# Editing a minibinder against signal peptidase I

The target was signal peptidase I from Allochromatium.

Target sequence: MSLALVTFWRASDYRLGVDVQRFTGEPSCLPFTLFVMHMQADRPPQRGDFVVATMPDSGLPLGARPGARILKRIAGVPGDQIRIEGTELYINGLHRDRLWLAKSLPGKQPGDFDLDLTLADGQYFLLGSTQESFDSRYWGPIHREAIRGYAHPLF

Starting binder sequence: QRYPEEVDRRFDLNDDGFPAGVVEIPFTKPPGTELIVRVTRRRDADGNPLLIVEFEFRRDDRVERWYVVFRVEDGVLTLRVTSDDPEAFFQ

Folding the sequences together gives this model.
Amino acid sequence: MSLALVTFWRASDYRLGVDVQRFTGEPSCLPFTLFVMHMQADRPPQRGDFVVATMPDSGLPLGARPGARILKRIAGVPGDQIRIEGTELYINGLHRDRLWLAKSLPGKQPGDFDLDLTLADGQYFLLGSTQESFDSRYWGPIHREAIRGYAHPLF
Amino acid sequence: QRYPEEVDRRFDLNDDGFPAGVVEIPFTKPPGTELIVRVTRRRDADGNPLLIVEFEFRRDDRVERWYVVFRVEDGVLTLRVTSDDPEAFFQ
């Protein structure tokens, strides 16, 4: 092992993230294979940022445990109008995405996630990159304090 | 829109809501440097996939480069960190 390996294993705010499944050609939920993580949240998120955040308690029977670390894109920032009607998501009046209500969400119907709000200061609306993403479409906005860092895709 | 036809799909949140199988490699960015990351896809002499990640740290009149080389052989991922020309290790 070279000294360079020791340098890369030292504690820091930066991480090189490698999605091993995607690198080996297996299916993955991320739209990128290689990314730099900066685990510092001093600046406020901007629309389009990929953030590393803490999973909220959704109360739903599926998904990751509350407090788990997630990586999602900022789709809504303070002042944005978020509207969900049935299965359709609108941000600032423009159609943005849809809800995919499968049997894996027992008892949920179009309308159960209806939402019409303007994001308050410190509120952010997160979207993942796949249809199957468990994100703000189902558990609403997250608080600024839940955002722990940023991911910058390389490849 | 009507309820979509059932798709037997798990919510793909990874084990803890973070992408499954993500390997994290900590590194230090020296203060006052600009970091440029370049990725090159190659194959070694045996045809195994290589991913060469070049970290270039710039400060005024000085440039320092480090490499992380990922290699997959028979489904096994290995990596090496070096300041030497990485292609020499896999030619």
């Amino acid at each position: 092992m070279s000294l360079a390996l020791v340098t890369f294993w030292r504690a820091s705010d930066y991480r090189l993230g490698v999605d091993v499944q995607r690198f080996t050609g297996e299916p993955s939920c991320l739209p990128f294979t290689l990314f730099v993580m900066h685990m510092q949240a001093d600046r406020p998120p901007q629309r389009g940022d990929f953030v590393v955040a803490t999973m909220p308690d959704s109360g739903l029977p599926l998904g990751a445990r509350p407090g788990a670390r997630i990586l999602k894109r900022i789709a809504g920032v303070p002042g944005d109008q978020i509207r969900i009607e049935g299965t359709e998501l609108y941000i600032n009046g423009l159609h943005r995405d849809r809800l995919w209500l499968a049997k894996s969400l027992p008892g949920k119907q179009p309308g159960d996630f209806d939402l019409d709000l303007t994001l308050a200061d410190g509120q952010y609306f997160l979207l993942g990159s796949t249809q199957e993403s468990f994100d703000s479409r189902y558990w609403g906005p997250i608080h600024r304090e839940a955002i722990r860092g940023y991911a910058h895709p390389l490849f | 829109q009507r309820y979509p036809e059932e798709v037997d799909r798990r919510f793909d949140l990874n084990d803890d809501g973070f992408p499954a199988g993500v390997v994290e490699i900590p590194f230090t960015k020296p203060p006052g440097t600009e970091l440029i990351v370049r990725v090159t896809r190659r194959r070694d002499a045996d045809g195994n996939p290589l991913l060469i990640v070049e970290f270039e740290f710039r400060r005024d009149d000085r440039v320092e480069r480090w490499y992380v080389v990922f290699r997959v052989e028979d489904g096994v991922l290995t990596l090496r960190v070096t300041s030497d020309d990485p292609e020499a290790f896999f030619q």

All structures and binding outcomes described here were predicted by computation, and none was measured in an assay.

## Round 1: V37M and L79K

Binder V37, in strand 3, lay against target L154, while L79, in strand 6, made no lasting contact. The variant showed far poorer predicted binding than the starting design and was dropped. No reliable complex emerged. A longer methionine or a new charge may have disturbed the sheet, but neither edit was isolated.

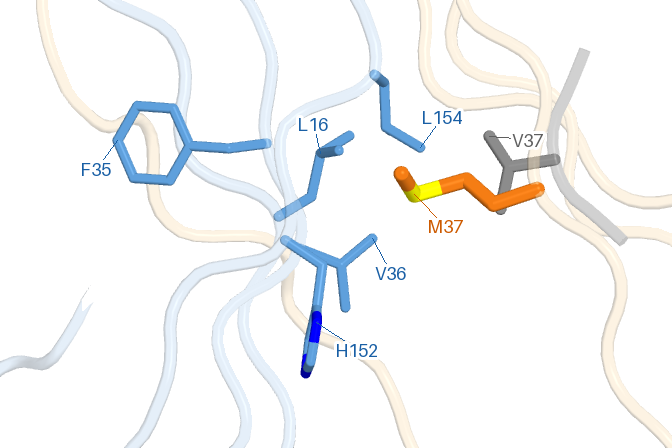
V37M laid onto the earlier pose, with the old side chain gray, the new one orange, and target residues including F35, V36 and L154 blue. Each close-up shows one of several predicted models, with close polar atoms joined by dashes; only those that persist from model to model count as bonds in the text.

## Round 2: V23I and L79S

Binder V23, in strand 2, shared a backbone hydrogen bond with target V18 and touched target V20; binder L79 lay outside the interface. These edits left the modelled hold about as it was and were not kept. I23 preserved both interactions, as might be expected of another beta-branched residue.

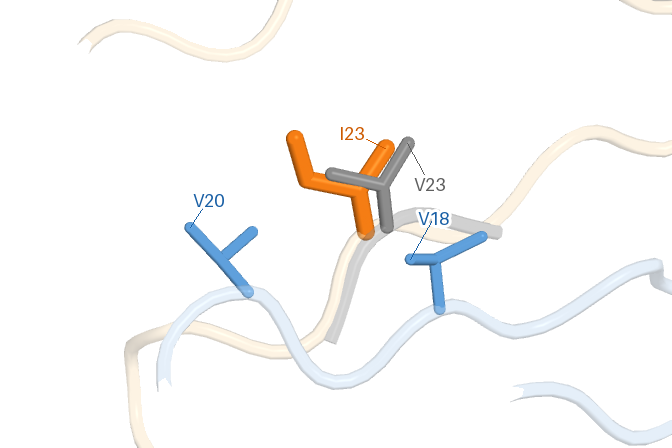
V23I with target V18 and V20.

## Round 3: V23L and R41E

Binder V23, beside target V18 and V20, changed together with strand 3 residue R41, which rested on target F155. The predicted outcome was a gain of affinity, and the variant became the running best. In a shifted pose, L23 kept the backbone bond but lost target V20, and E41 only grazed target F155. These sparser contacts did not explain the gain.

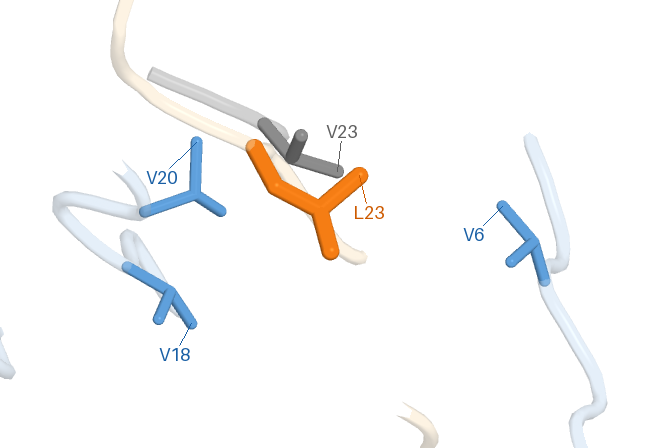
V23L with target V6, V18 and V20.

## Round 4: V53I and V68I

Binder V53, in strand 4, brushed target L16 and L34, and V68, in strand 5, sat against target L16. The variant showed poorer predicted binding and was set aside. I53 engaged target L34, but I68 nearly lost target L16, and binder L51 left target F155. The added bulk may have altered how the sheet was seated.

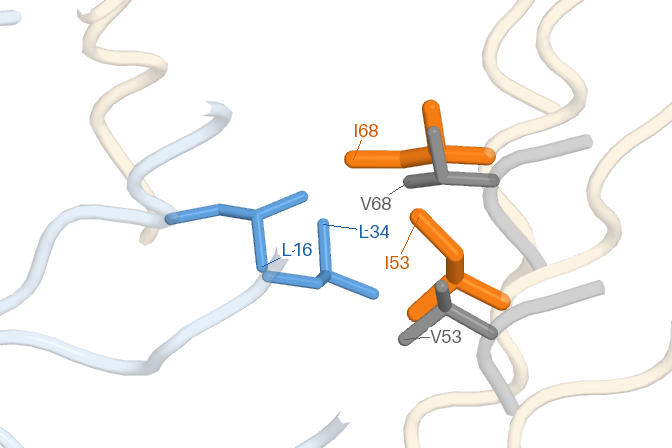
V53I and V68I with target L16 and L34.

## Round 5: P26V and R80E

Binder P26, in strand 2, contacted target T7 and W9; R80, in strand 6, had no consistent target partner. The edits left the computed hold far looser than that of the running best and were discarded. The binder could not be placed reliably. Proline's rigid ring may have shaped the contacting strand, although the charge reversal could also have been responsible.

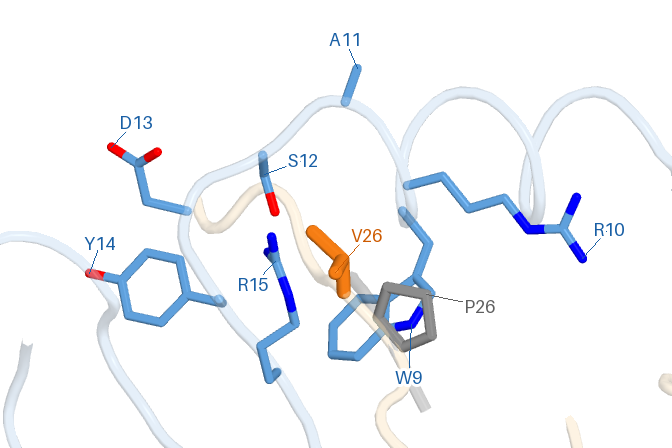
P26V with target residues including W9, S12, Y14 and R15.

## Round 6: V22L and E41R

Binder V22, in strand 2, touched target F35, and binder E41 grazed target F155. The prediction was essentially no change in affinity, so the running best stood. L22 reached target G17, D19, M37, R69 and L71, and the restored arginine settled on target F155. Binder F18, however, lost target M37, V52 and R69, suggesting a trade of contacts.

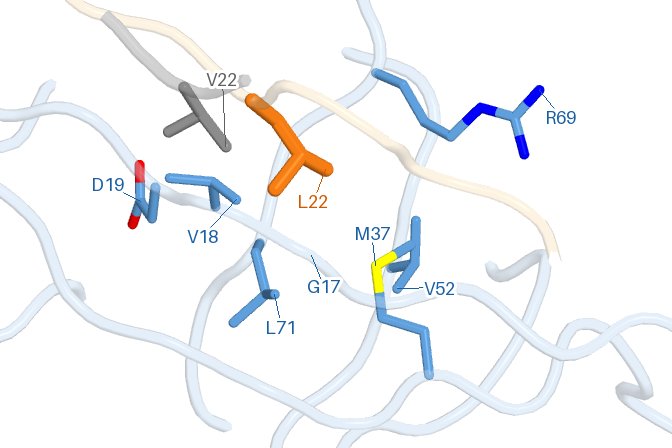
V22L with target residues including D19, M37, R69 and L71, the old binder laid onto the new pose.

## Round 7: F11M and G21T

Binder F11, in strand 1, lightly touched target F134, and loop residue G21 shared a backbone hydrogen bond with target V20. The variant showed about unchanged predicted binding and was not retained. M11 met target M37 and R69. T21 kept its bond, contacted target V20 and Q21, and added a hydrogen bond to the latter. Why these additions brought no benefit was unclear.

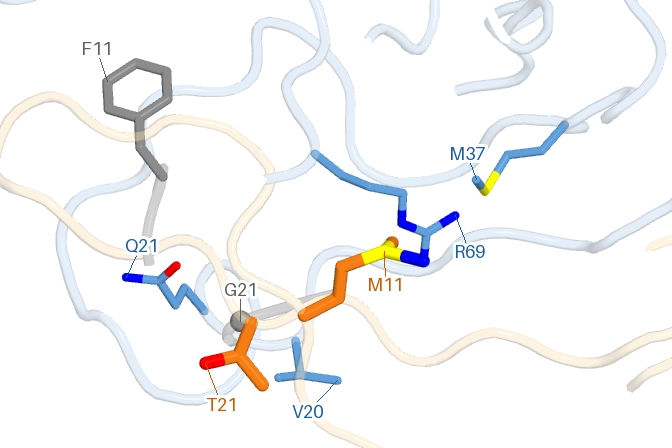
F11M and G21T with target V20, Q21, M37 and R69, the old binder laid onto the new pose.

## Round 8: D12Q and K29Y

Binder D12, in strand 1, had no persistent contact in the running best, while loop residue K29 lay against target Y14. The pair left the modelled hold much looser and was rejected. Without a dependable complex, the loss could not be traced to either edit, each of which removed a charge.

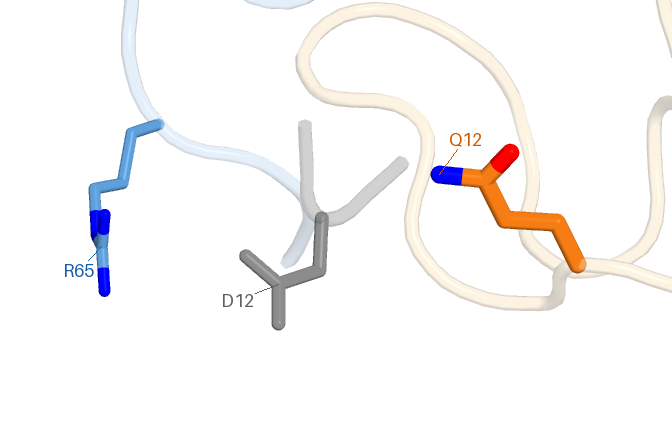
D12Q laid onto the earlier pose, with target R65.

## Round 9: F18Y and F27S

Binder loop residue F18 touched target M37, V52, R69 and L71. F27, in strand 2, made backbone hydrogen bonds to target S12 and Y14 and nestled against target Y14, R15, L16 and V36. The predicted outcome was a large loss of affinity, and both edits were dropped. No trustworthy pose was found. Removing the well-surrounded F27 ring was a plausible cause, though the hydroxyl added at position 18 may have contributed.

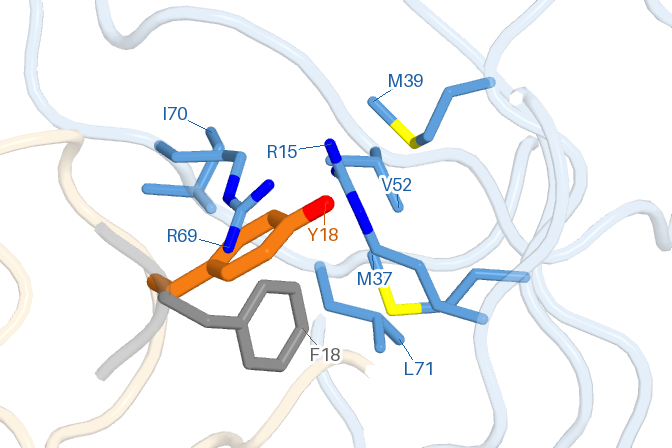
F18Y laid onto the earlier pose, with target residues including M37, V52, R69 and L71.

## Round 10: E24L and I25V

In binder strand 2, E24 formed salt bridges with target R15 and R69 and touched target M37, while I25 met target L16 through packing and a backbone bond. The variant showed poorer predicted binding and was not kept. L24 contacted target R15, F35 and M37 without salt bridges, and V25 retained only the backbone bond. Either loss could have mattered, despite a new salt bridge from binder D16 to target R65.

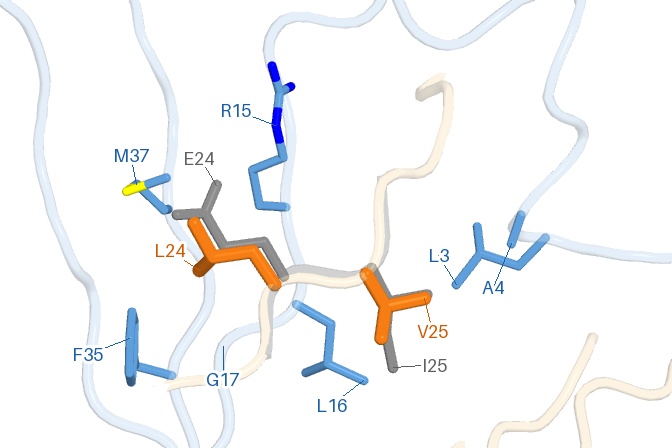
E24L and I25V with target residues including R15, L16, F35 and M37.

## Round 11: T28V and P49L

Binder loop residue T28 skimmed target S12, and P49, in strand 4, made no stable contact. These edits left the predicted hold tighter and were carried into the running best. V28 now lay against target F8, and L49 just reached target F23. Nonpolar side chains probably suited these aromatic neighbours, though their separate contributions were unknown.

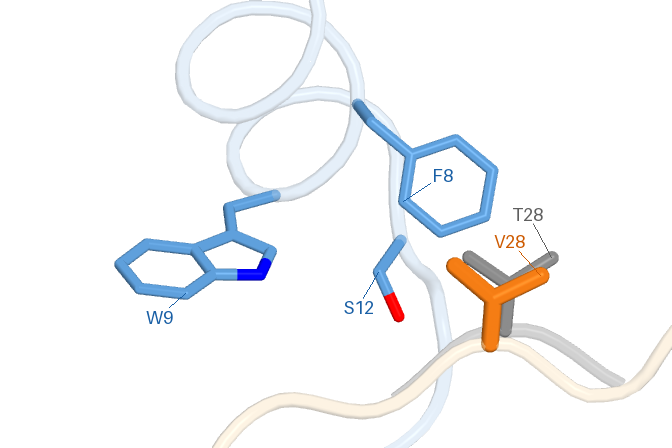
T28V with target F8, W9 and S12.

## Round 12: E24K and L51I

Binder E24 bridged target R15 and R69, and L51, in strand 4, touched target F23, L34 and F155. A large loss of affinity was predicted, and the running best stood. K24 kept only target M37, and I51 only target F23. Lysine likely repelled the arginines, consistent with a preference for an acid here, but the reduced packing at position 51 may have added to the loss.

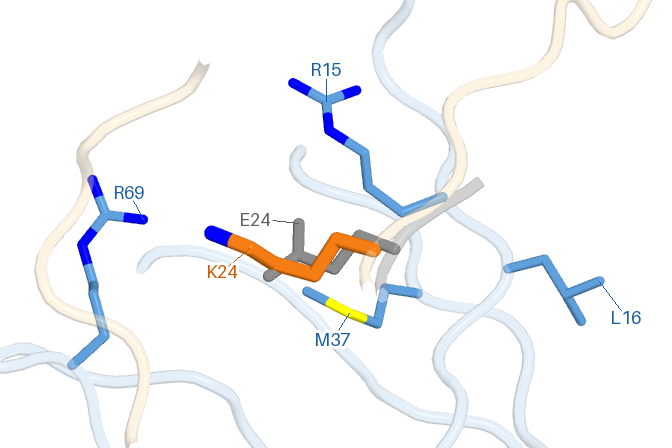
E24K with target R15, L16, M37 and R69.

## Round 13: P4I and V28I

In the binder's loops, P4 had no regular target contact and V28 rested on target F8. The variant showed much the same predicted binding and was not adopted. I4 found no partner and I28 still met target F8, suggesting that the extra carbon at position 28 added little.

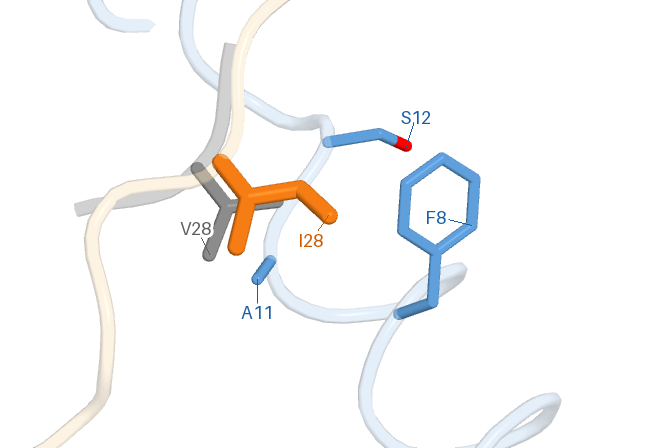
V28I with target F8, A11 and S12.

## Round 14: D8Y and K29A

Binder D8, in strand 1, brushed target E132 and F134, and binder K29 touched target Y14. The edits left the computed hold far looser and were discarded. Y8 had no lasting contact in the shifted pose, whereas A29 still met target Y14. Together with round 8, this hinted that the lysine mattered, but it was never changed alone.

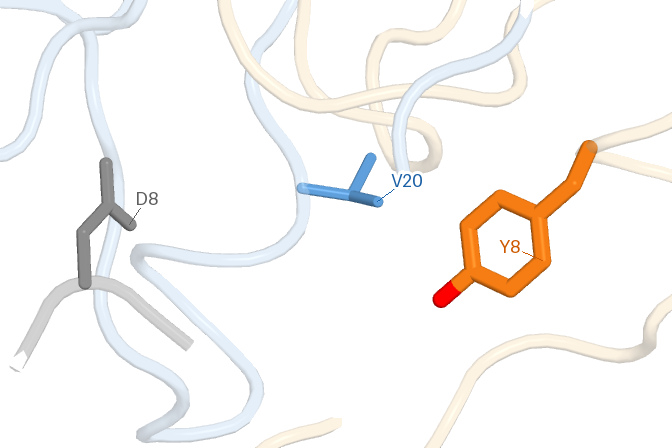
D8Y with target V20, the old binder laid onto the new pose.

## Round 15: P4F and V22I

Binder P4 lay outside the interface, and V22 made only glancing contact with target V18, D19, L30 and F35. The predicted outcome was a gain of affinity, and both edits were kept. F4 grazed target F8, and I22 settled against target F35. Binder E5, L13 and F18 gained target L5, T24 and V20, respectively, while binder V39 lost target L154. The benefit may have come from this wider repositioning.

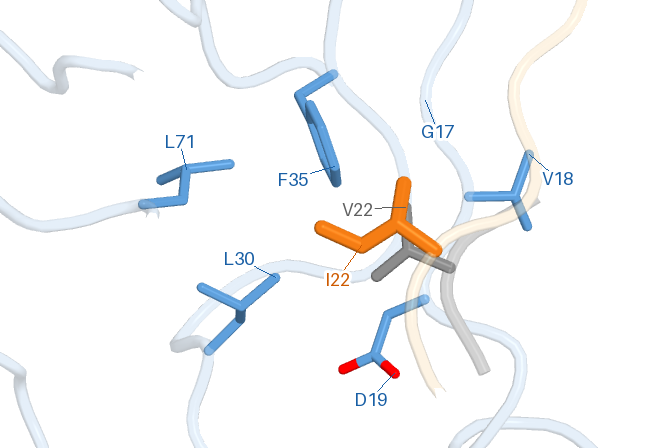
V22I with target residues including V18, D19, L30 and F35.

## The design carrying P4F, V22I, V23L, T28V, R41E and P49L

The round 15 variant was the best overall, with far better predicted binding than the start and a confidently modelled interface.

Final binder sequence: QRYFEEVDRRFDLNDDGFPAGILEIPFVKPPGTELIVRVTERRDADGNLLLIVEFEFRRDDRVERWYVVFRVEDGVLTLRVTSDDPEAFFQ

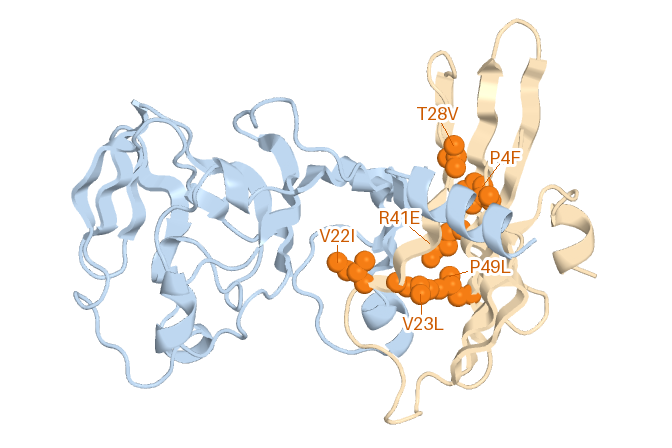
The whole final complex, with the target pale blue, the binder pale orange and side chains that differ from the start as orange spheres.

## What the predictions favored

The predictions favored a binder strand paired with the target backbone, through hydrogen bonds from binder G21, L23, I25 and F27 to target V20, V18, L16 and Y14. Along it, the preferred designs kept an acid at position 24 for target R15 and R69, proline at 26 beside target W9, and an aromatic ring at 27. Lysine at 29 lay against target Y14.

Nonpolar side chains carried most of the remaining interface. Binder V53, F55, V68 and F70 covered target L16; binder L49, L51, F70, V72 and L77 surrounded target F23; and binder V37 and V39 met target L154 and F155. Isoleucine at binder position 22 appeared to suit target F35, as valine or isoleucine at 28 suited target F8.

The predictions disfavored variants that removed the acid at binder position 24, replaced P26, F27 or K29, or enlarged V37, V53 and V68. Because edits came in pairs, each of these assignments remained an inference, and extra contacts alone did not ensure better predicted binding.